User: The target is the catalytic domain of glutamine synthetase from Amanita muscaria.

Target sequence: HRHHTAKVMELAKDEIPWFGIEQEYTLFDADGSPYGWPKGGFPGPQGPYYCGAGTGKVFARDLIEAHYRACLYAGVNISGINAEVMPSQWEFQVGPCEGISMGDHLWMARYLLIRVAEQWGVKVSFHPKPLQGDWNGAGAHTNYSTLAMREPGGMKYIEAAIEKLAKRHDEHIAVYGEDNEMRLTGRHETGHIGTFSSGVANRGASIRVPRHVANKGYGYLEDRRPASNIDPYRVTGIIIETTILDK

Starting minibinder: SESKREFLRFLRAVLRNVQEFMREDFPGEDDGDFEDEWLRRLTREDQRRFKRVLEIVIEDLQEYLRQN

The two are predicted to dock like this:
């Protein structure tokens, strides 16, 4: 899909599209148990598995930081790392990246994570619902802007893009990841897969406009529908086709 | 194609960047004087793990670029 998306990005290059992807993922130990969980048990009510202190949590943090450092050494545009709500679930952020480079940087970041995890003896999952039950899923929230959106007065262009995205919700969902219906349930800070919505600071919406963007009147939008297993070339490509090329 | 050439340029840049850091922080058998404070704080075992990651990445990229 890189080849097709490269053509799409060339057609849209004067709009200077920028992307950022918030890649969530889940760590498992070799026996398939979530990394850092008690064997045969569940995390305690103090749930610090993703943010707490302790020997197992320190080891996971070293893995996460090794990945971050490997990305910096490689020249990947990684902008941050953090623990997520579900124990053993983590996130890294790549971007801003212009056009086709979003996919290149994300794939390299994923590759480096897998290689680091191998050396730490840990498995990585990009599945959108890694554990059954009342647990958060894993997404790849996609931040998007054009030059016009980023400049003062940009909110009208952000709103116009949201209206275009609403008209093609089903087409976008079709490329937003296998098994994504297991994640997009309307619960756990997600919208329902069958329903398009948008809102300021609304983490349950399909499209979120960050509060600081709404306050200053320009910036970017966040598409919260893409799953953690997406192909970033397909996702960024269809966003451009919908919002700039009016498909 | 032009898209393939652009991707290969990206991979060559990645390879150069990783090789440069490898030479600076892992110059030989005495890999103990790291410029990176985070790397300095790791256990010796974790330093070796991280070095091994970089070695594998370099090997993978070199092989891919040779074949393409």
């Amino acid at each position: 899909h890189r080849h097709h998306t490269a053509k799409v990005m060339e057609l849209a290059k004067d709009e200077i599209p920028w992307f950022g992807i918030e890649q969530e993922y889940t760590l498992f130990d070799a026996d398939g148990s979530p990394y850092g969980w008690p064997k045969g048990g569940f995390p305690g009510p103090q749930g610090p598995y993703y943010c707490g202190a302790g020997t197992g949590k320190v080891f996971a943090r070293d893995l996460i930081e090794a990945h971050y450092r490997a990305c910096l050494y490689a020249g990947v545009n990684i902008s941050g790392i953090n623990a997520e709500v579900m124990p053993s679930q983590w996130e890294f952020q790549v971007g801003p990246c212009e056009g086709i480079s979003m996919g290149d940087h994300l794939w390299m970041a994923r590759y480096l994570l897998i290689r680091v995890a191998e050396q730490w003896g840990v498995k990585v999952s990009f599945h959108p619902k890694p554990l059954q039950g009342d647990w958060n899923g894993a997404g790849a929230h996609t931040n998007y802007s054009t030059l016009a959106m980023r400049e003062p007065g940009g909110m009208k262009y952000i709103e116009a893009a949201i209206e275009k995205l609403a008209k093609r919700h089903d087409e976008h969902i079709a490329v937003y990841g296998e098994d994504n219906e297991m994640r997009l349930t309307g619960r756990h800070e997600t919208g329902h897969i069958g329903t398009f919505s948008s809102g300021v600071a609304n983490r349950g919406a399909s499209i979120r406009v960050p509060r600081h963007v709404a306050n200053k009147g320009y910036g970017y939008l966040e598409d919260r529908r893409p799953a953690s297993n997406i192909d970033p070339y397909r996702v960024t490509g269809i966003i451009i086709e919908t919002t700039i090329l009016d498909k | 194609s032009e898209s393939k050439r652009e991707f290969l340029r990206f991979l060559r840049a990645v390879l150069r960047n990783v090789q440069e850091f490898m030479r600076e922080d892992f110059p030989g058998e005495d890999d103990g004087d790291f410029e990176d404070e985070w790397l300095r704080r790791l256990t010796r075992e974790d330093q070796r793990r991280f070095k091994r990651v970089l070695e594998i990445v370099i090997e993978d990229l070199q092989e891919y670029l040779r074949q393409n």

Expert: The structures and outcomes discussed here are all predictions, with no experimental measurements behind them.

User: Binder Asp36, in a loop, forms a salt bridge with target Arg69 and a hydrogen bond with target Tyr73. What does D36N do?

Expert: It ranks slightly better and becomes the baseline, the design on which further mutations are made. Asn36 keeps the hydrogen bond and gives up the salt bridge, which suggests that a neutral polar group is enough here.

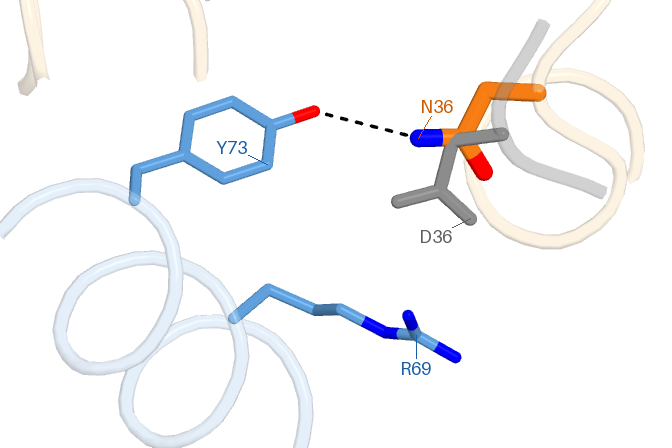
D36N near target Arg69 and Tyr73, with the old side chain in gray, the new one in orange and target residues in blue. Throughout, dashed lines are the polar contacts of just the one model drawn; the text follows the consensus of the predictions, so the two can differ.

User: Binder Trp38, in helix 2, lies against target Glu65, Ala66 and Arg69, while binder Arg52, in helix 3, touches target Gln119. How does W38R with R52Q fare?

Expert: This variant scores far below the baseline and is dropped. Arg38 rests against target Tyr73 and has a backbone hydrogen bond with Arg69, while Gln52 hardly reaches Gln119. Other contacts shift too, and binder Asn36 loses its bond to Tyr73. Removing the broad tryptophan ring may unsettle this region, but the two mutations' effects cannot be separated.

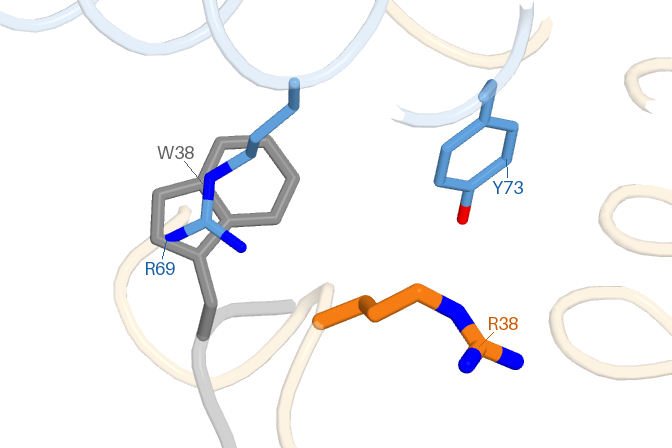
W38R with target Arg69 and Tyr73, the old binder overlaid on the new pose.

User: In helix 1, binder Phe7 contacts target Arg2 and Asp104, and binder Phe21 contacts target Tyr73. What about F7Q with F21M?

Expert: Predicted affinity is far lower, so both phenylalanines stay. The binder can no longer be placed reliably on the target, leaving no new contacts to interpret. One or both rings probably supply packing that the more flexible replacements cannot.

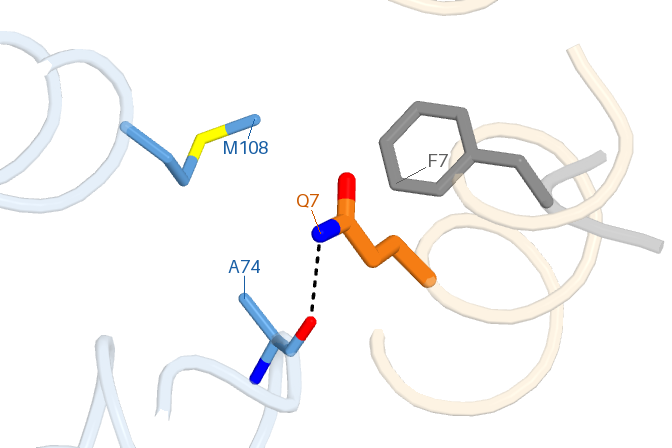
F7Q with target Ala74 and Met108, the old binder overlaid on the new pose.

User: In helix 3, binder Asp46 touches target Trp120 and sits near target Asp62, another negative charge. Binder Val53 nestles against target Arg115, Val116 and Gln119. What happens with D46H and V53L?

Expert: The pair ranks worse and is not kept. His46 hydrogen-bonds to Asp62 and still touches Trp120, which looks helpful. However, Leu53 loses contact with Gln119, and binder Arg49 loses its hydrogen bond to that residue's backbone. The longer leucine may fit poorly, although the histidine could also contribute.

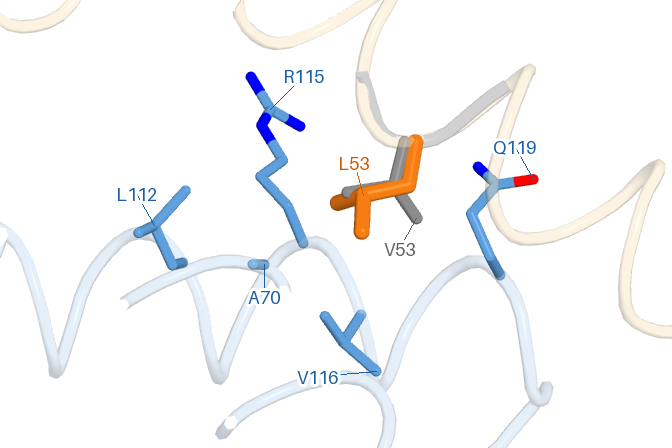
V53L among target Ala70, Leu112, Arg115, Val116 and Gln119.

User: Besides making that backbone bond, binder Arg49 lies along target Gln119 and Trp120. Binder Arg52, a helical turn away, also touches Gln119. How does R49Y with R52Q compare?

Expert: It is computed to be strongly unfavorable, and the baseline stands. No dependable bound arrangement emerges. The arginines may help seat helix 3 against Gln119. Both variants containing R52Q rank far worse, but each carries another mutation, so neither shows that Arg52 itself is essential.

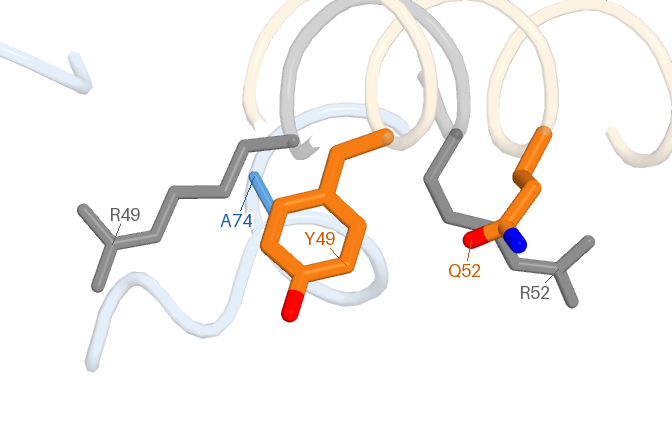
R49Y and R52Q with target Ala74, the old binder overlaid on the new pose.

User: Binder Val18, in helix 1, touches target Ala74. What does V18I change?

Expert: The ranking is about the same, and valine stays. Ile18 touches the same alanine, so its extra carbon seems to find little more to cover. Elsewhere, some packing is gained and binder Arg49 loses its bond to the target backbone.

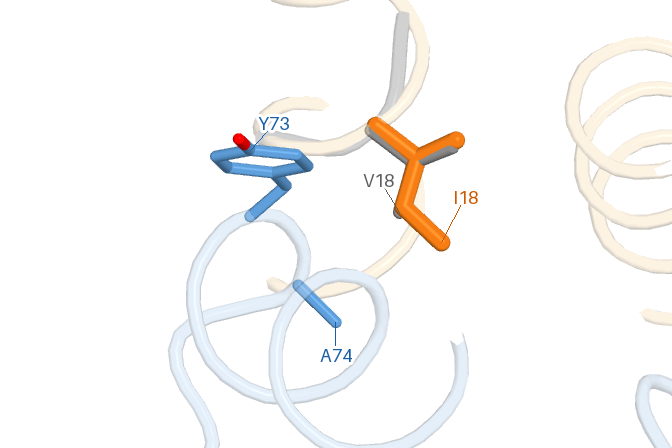
V18I beside target Tyr73 and Ala74.

User: What about W38F alone, where the binder's tryptophan covers target Glu65, Ala66 and Arg69?

Expert: It scores below the baseline, so Trp38 remains. Phe38 meets the same residues, and binder Arg41 even gains salt bridges to target Asp62 and Glu65. The contacts therefore do not explain the result. Phenylalanine's smaller ring or its lack of a polar group may matter.

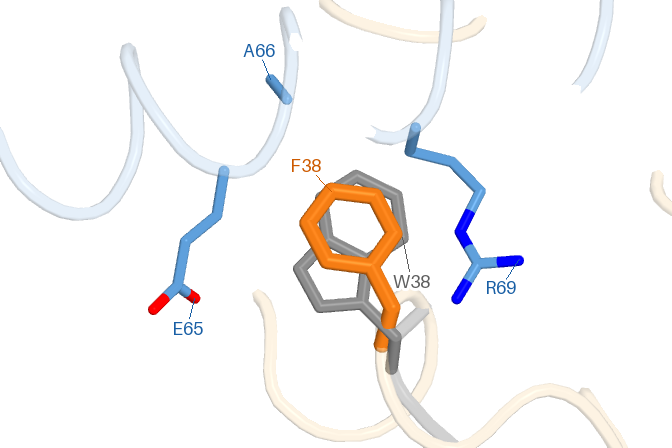
W38F against target Glu65, Ala66 and Arg69.

User: Binder Glu6, in helix 1, only grazes target Arg2, and binder Asp46 still sits by target Asp62 and Trp120. What is predicted for E6S with D46N?

Expert: Predicted affinity is higher, and both mutations join D36N in the baseline. Ser6 hydrogen-bonds to Arg2, Asn46 hydrogen-bonds to Asp62 while staying against Trp120, and binder Arg49 gains contact with target Phe59. Asparagine is about the size of aspartate but can donate a hydrogen bond, so it plausibly turns repulsion into attraction. Still, the gain belongs to the pair, since neither mutation is tested alone.

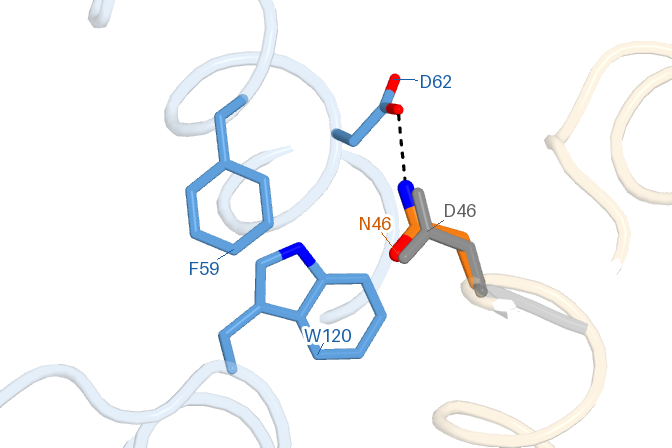
D46N with target Phe59, Asp62 and Trp120.

User: Binder Phe34 is in a loop and has no consistent contact with the target. How does F34A rank?

Expert: About level with the baseline, and it is not adopted. Ala34 makes no lasting contact either, though binder Arg52 gains a hydrogen bond to target Gln119. This ring appears to contribute little to the interface.

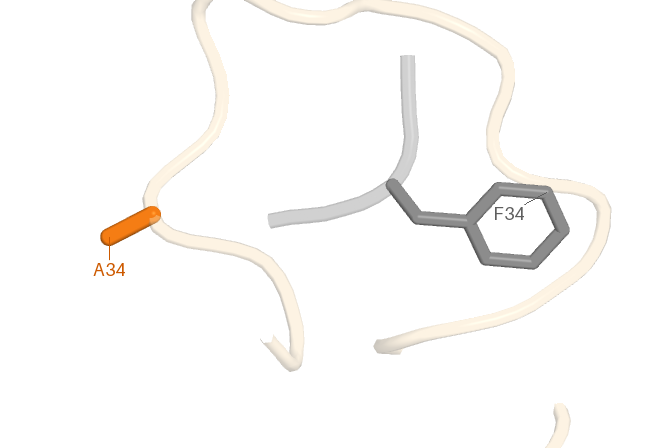
F34A with the old binder overlaid on the new pose and no target residue near enough to draw.

User: In this baseline, binder Trp38 hydrogen-bonds to target Glu65 as well as resting on it, Ala66 and Arg69. What does W38Y do?

Expert: Predicted affinity is essentially unchanged, and tryptophan is retained. Tyr38 touches Glu65 and Arg69 without the hydrogen bond or the Ala66 contact, while binder Arg41 forms a salt bridge with Glu65. An aromatic ring bearing a polar group may suit this charged patch better than phenylalanine does, although the two substitutions are made on different baselines.

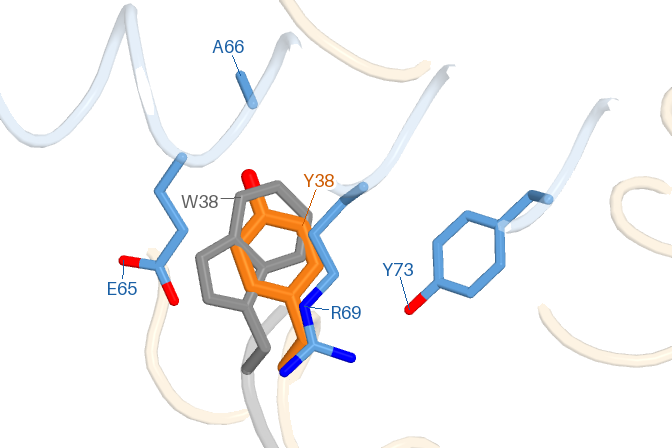
W38Y with target Glu65, Ala66, Arg69 and Tyr73.

User: Binder Asp25, in helix 1, hydrogen-bonds to target Tyr73 in the starting design but has no persistent target contact in the baseline. What about D25N?

Expert: This mutation is computed to be favorable and is carried forward. Asn25 has no stable contact either, so there is no direct explanation, though binder Trp38 now also reaches Tyr73. Removing a negative charge might ease longer-range repulsion from the target's acidic residues or subtly shift the neighboring loop.

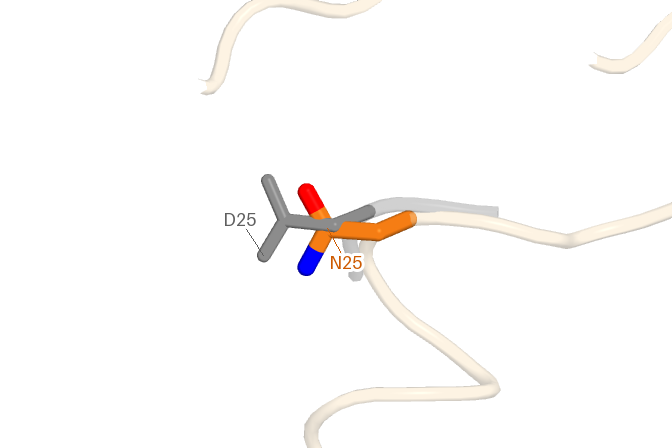
D25N, with no target residue close enough to be shown.

User: Binder Val18 still touches target Ala74. How does V18I fare on this baseline?

Expert: It again scores about the same and is left out. Ile18 keeps the Ala74 contact, and binder Val57 picks up target Arg115. Either branched side chain seems adequate here.

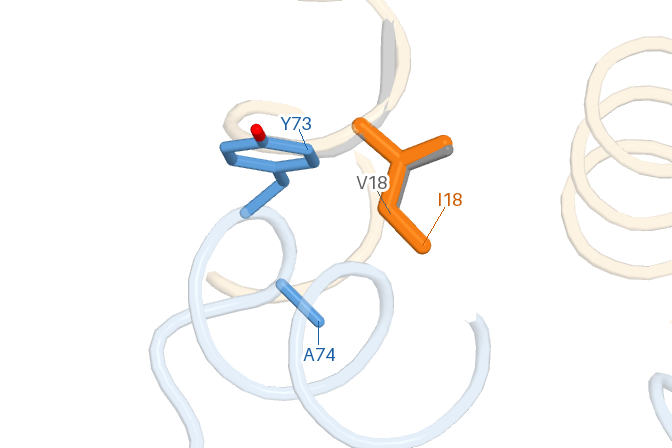
V18I next to target Tyr73 and Ala74.

User: Binder Phe21 leans on target Tyr73, and binder Val53 on target Arg115, Val116 and Gln119. What comes of F21W with V53H?

Expert: The variant ranks far worse and is discarded. Trp21 still touches Tyr73, but binder Asn36 and Trp38 lose their contacts with it. His53 trades Gln119 for target Leu112 and hydrogen-bonds to the backbone of Val116. Both variants that enlarge residue 53 lose its Gln119 contact and rank worse, hinting that the site suits a compact side chain. Neither isolates that change, however, and the bulkier Trp21 could be disturbing the region around Tyr73.

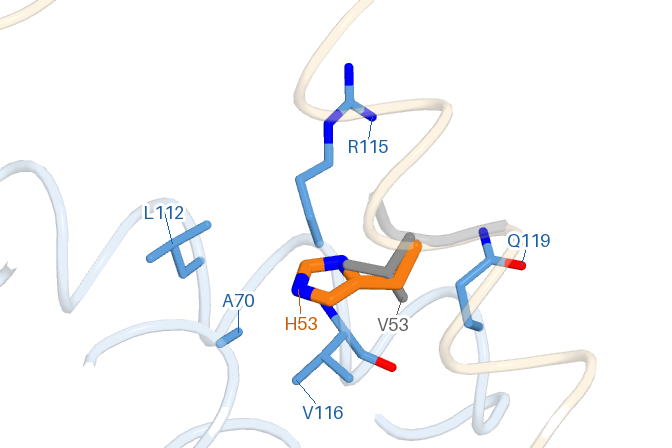
V53H among target Ala70, Leu112, Arg115, Val116 and Gln119.

User: Binder Asn36 hydrogen-bonds to target Tyr73. What happens if N36D restores the original residue?

Expert: There is no clear change in ranking, so Asn36 stays. Asp36 bonds to Tyr73 and rests against it, but the salt bridge with target Arg69 does not return. Given the slight effect of D36N earlier, charge at this position seems to matter little.

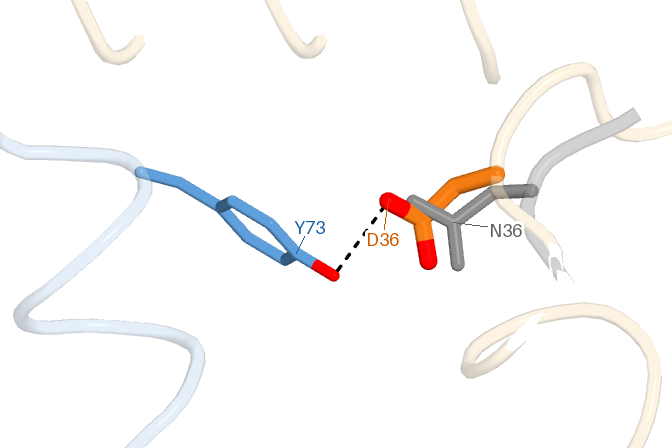
N36D beside target Tyr73.

User: Which design is best overall?

Expert: The one carrying E6S, D25N, D36N and D46N. It ranks far better than the starting design, and its interface is predicted with confidence.

Final sequence: SESKRSFLRFLRAVLRNVQEFMRENFPGEDDGDFENEWLRRLTRENQRRFKRVLEIVIEDLQEYLRQN

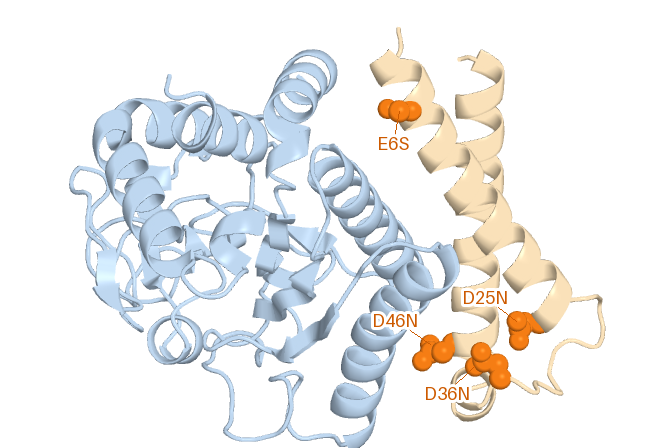
The whole final complex, with the target in pale blue, the binder in pale orange and side chains that differ from the start as orange spheres.

User: What does this target want from a binder?

Expert: The predictions favor a nonpolar face with polar contacts around it. On binder helix 1, Phe7 and Phe10 cover the patch formed by target Arg2, Asp104, His105 and Met108, while valine or isoleucine at 18 meets target Ala74. Binder Phe21, Trp38 and Phe50 gather around target Tyr73, which also takes a hydrogen bond from binder residue 36. Position 38 does best with tryptophan or tyrosine. On helix 3, binder Val53, Ile56 and Val57 lie along the target stretch from Tyr111 to Gln119. Binder Arg49 and Arg52 meet target Gln119, and binder Asp60 pairs with target Arg115. Several of these roles, including those of Phe10, Phe50 and Asp60, rest on modelled contacts alone.

At the binder's polar positions, the predictions favor serine at 6 together with asparagine at 46, opposite target Asp62, and asparagine at 25. Every retained mutation removes a negative charge, though the effect at 36 is marginal. The predictions disfavor phenylalanine at 38 and, on the evidence of paired mutations only, arginine at 38, losing the rings at 7 and 21, replacing the arginines at 49 and 52, and enlarging Val53.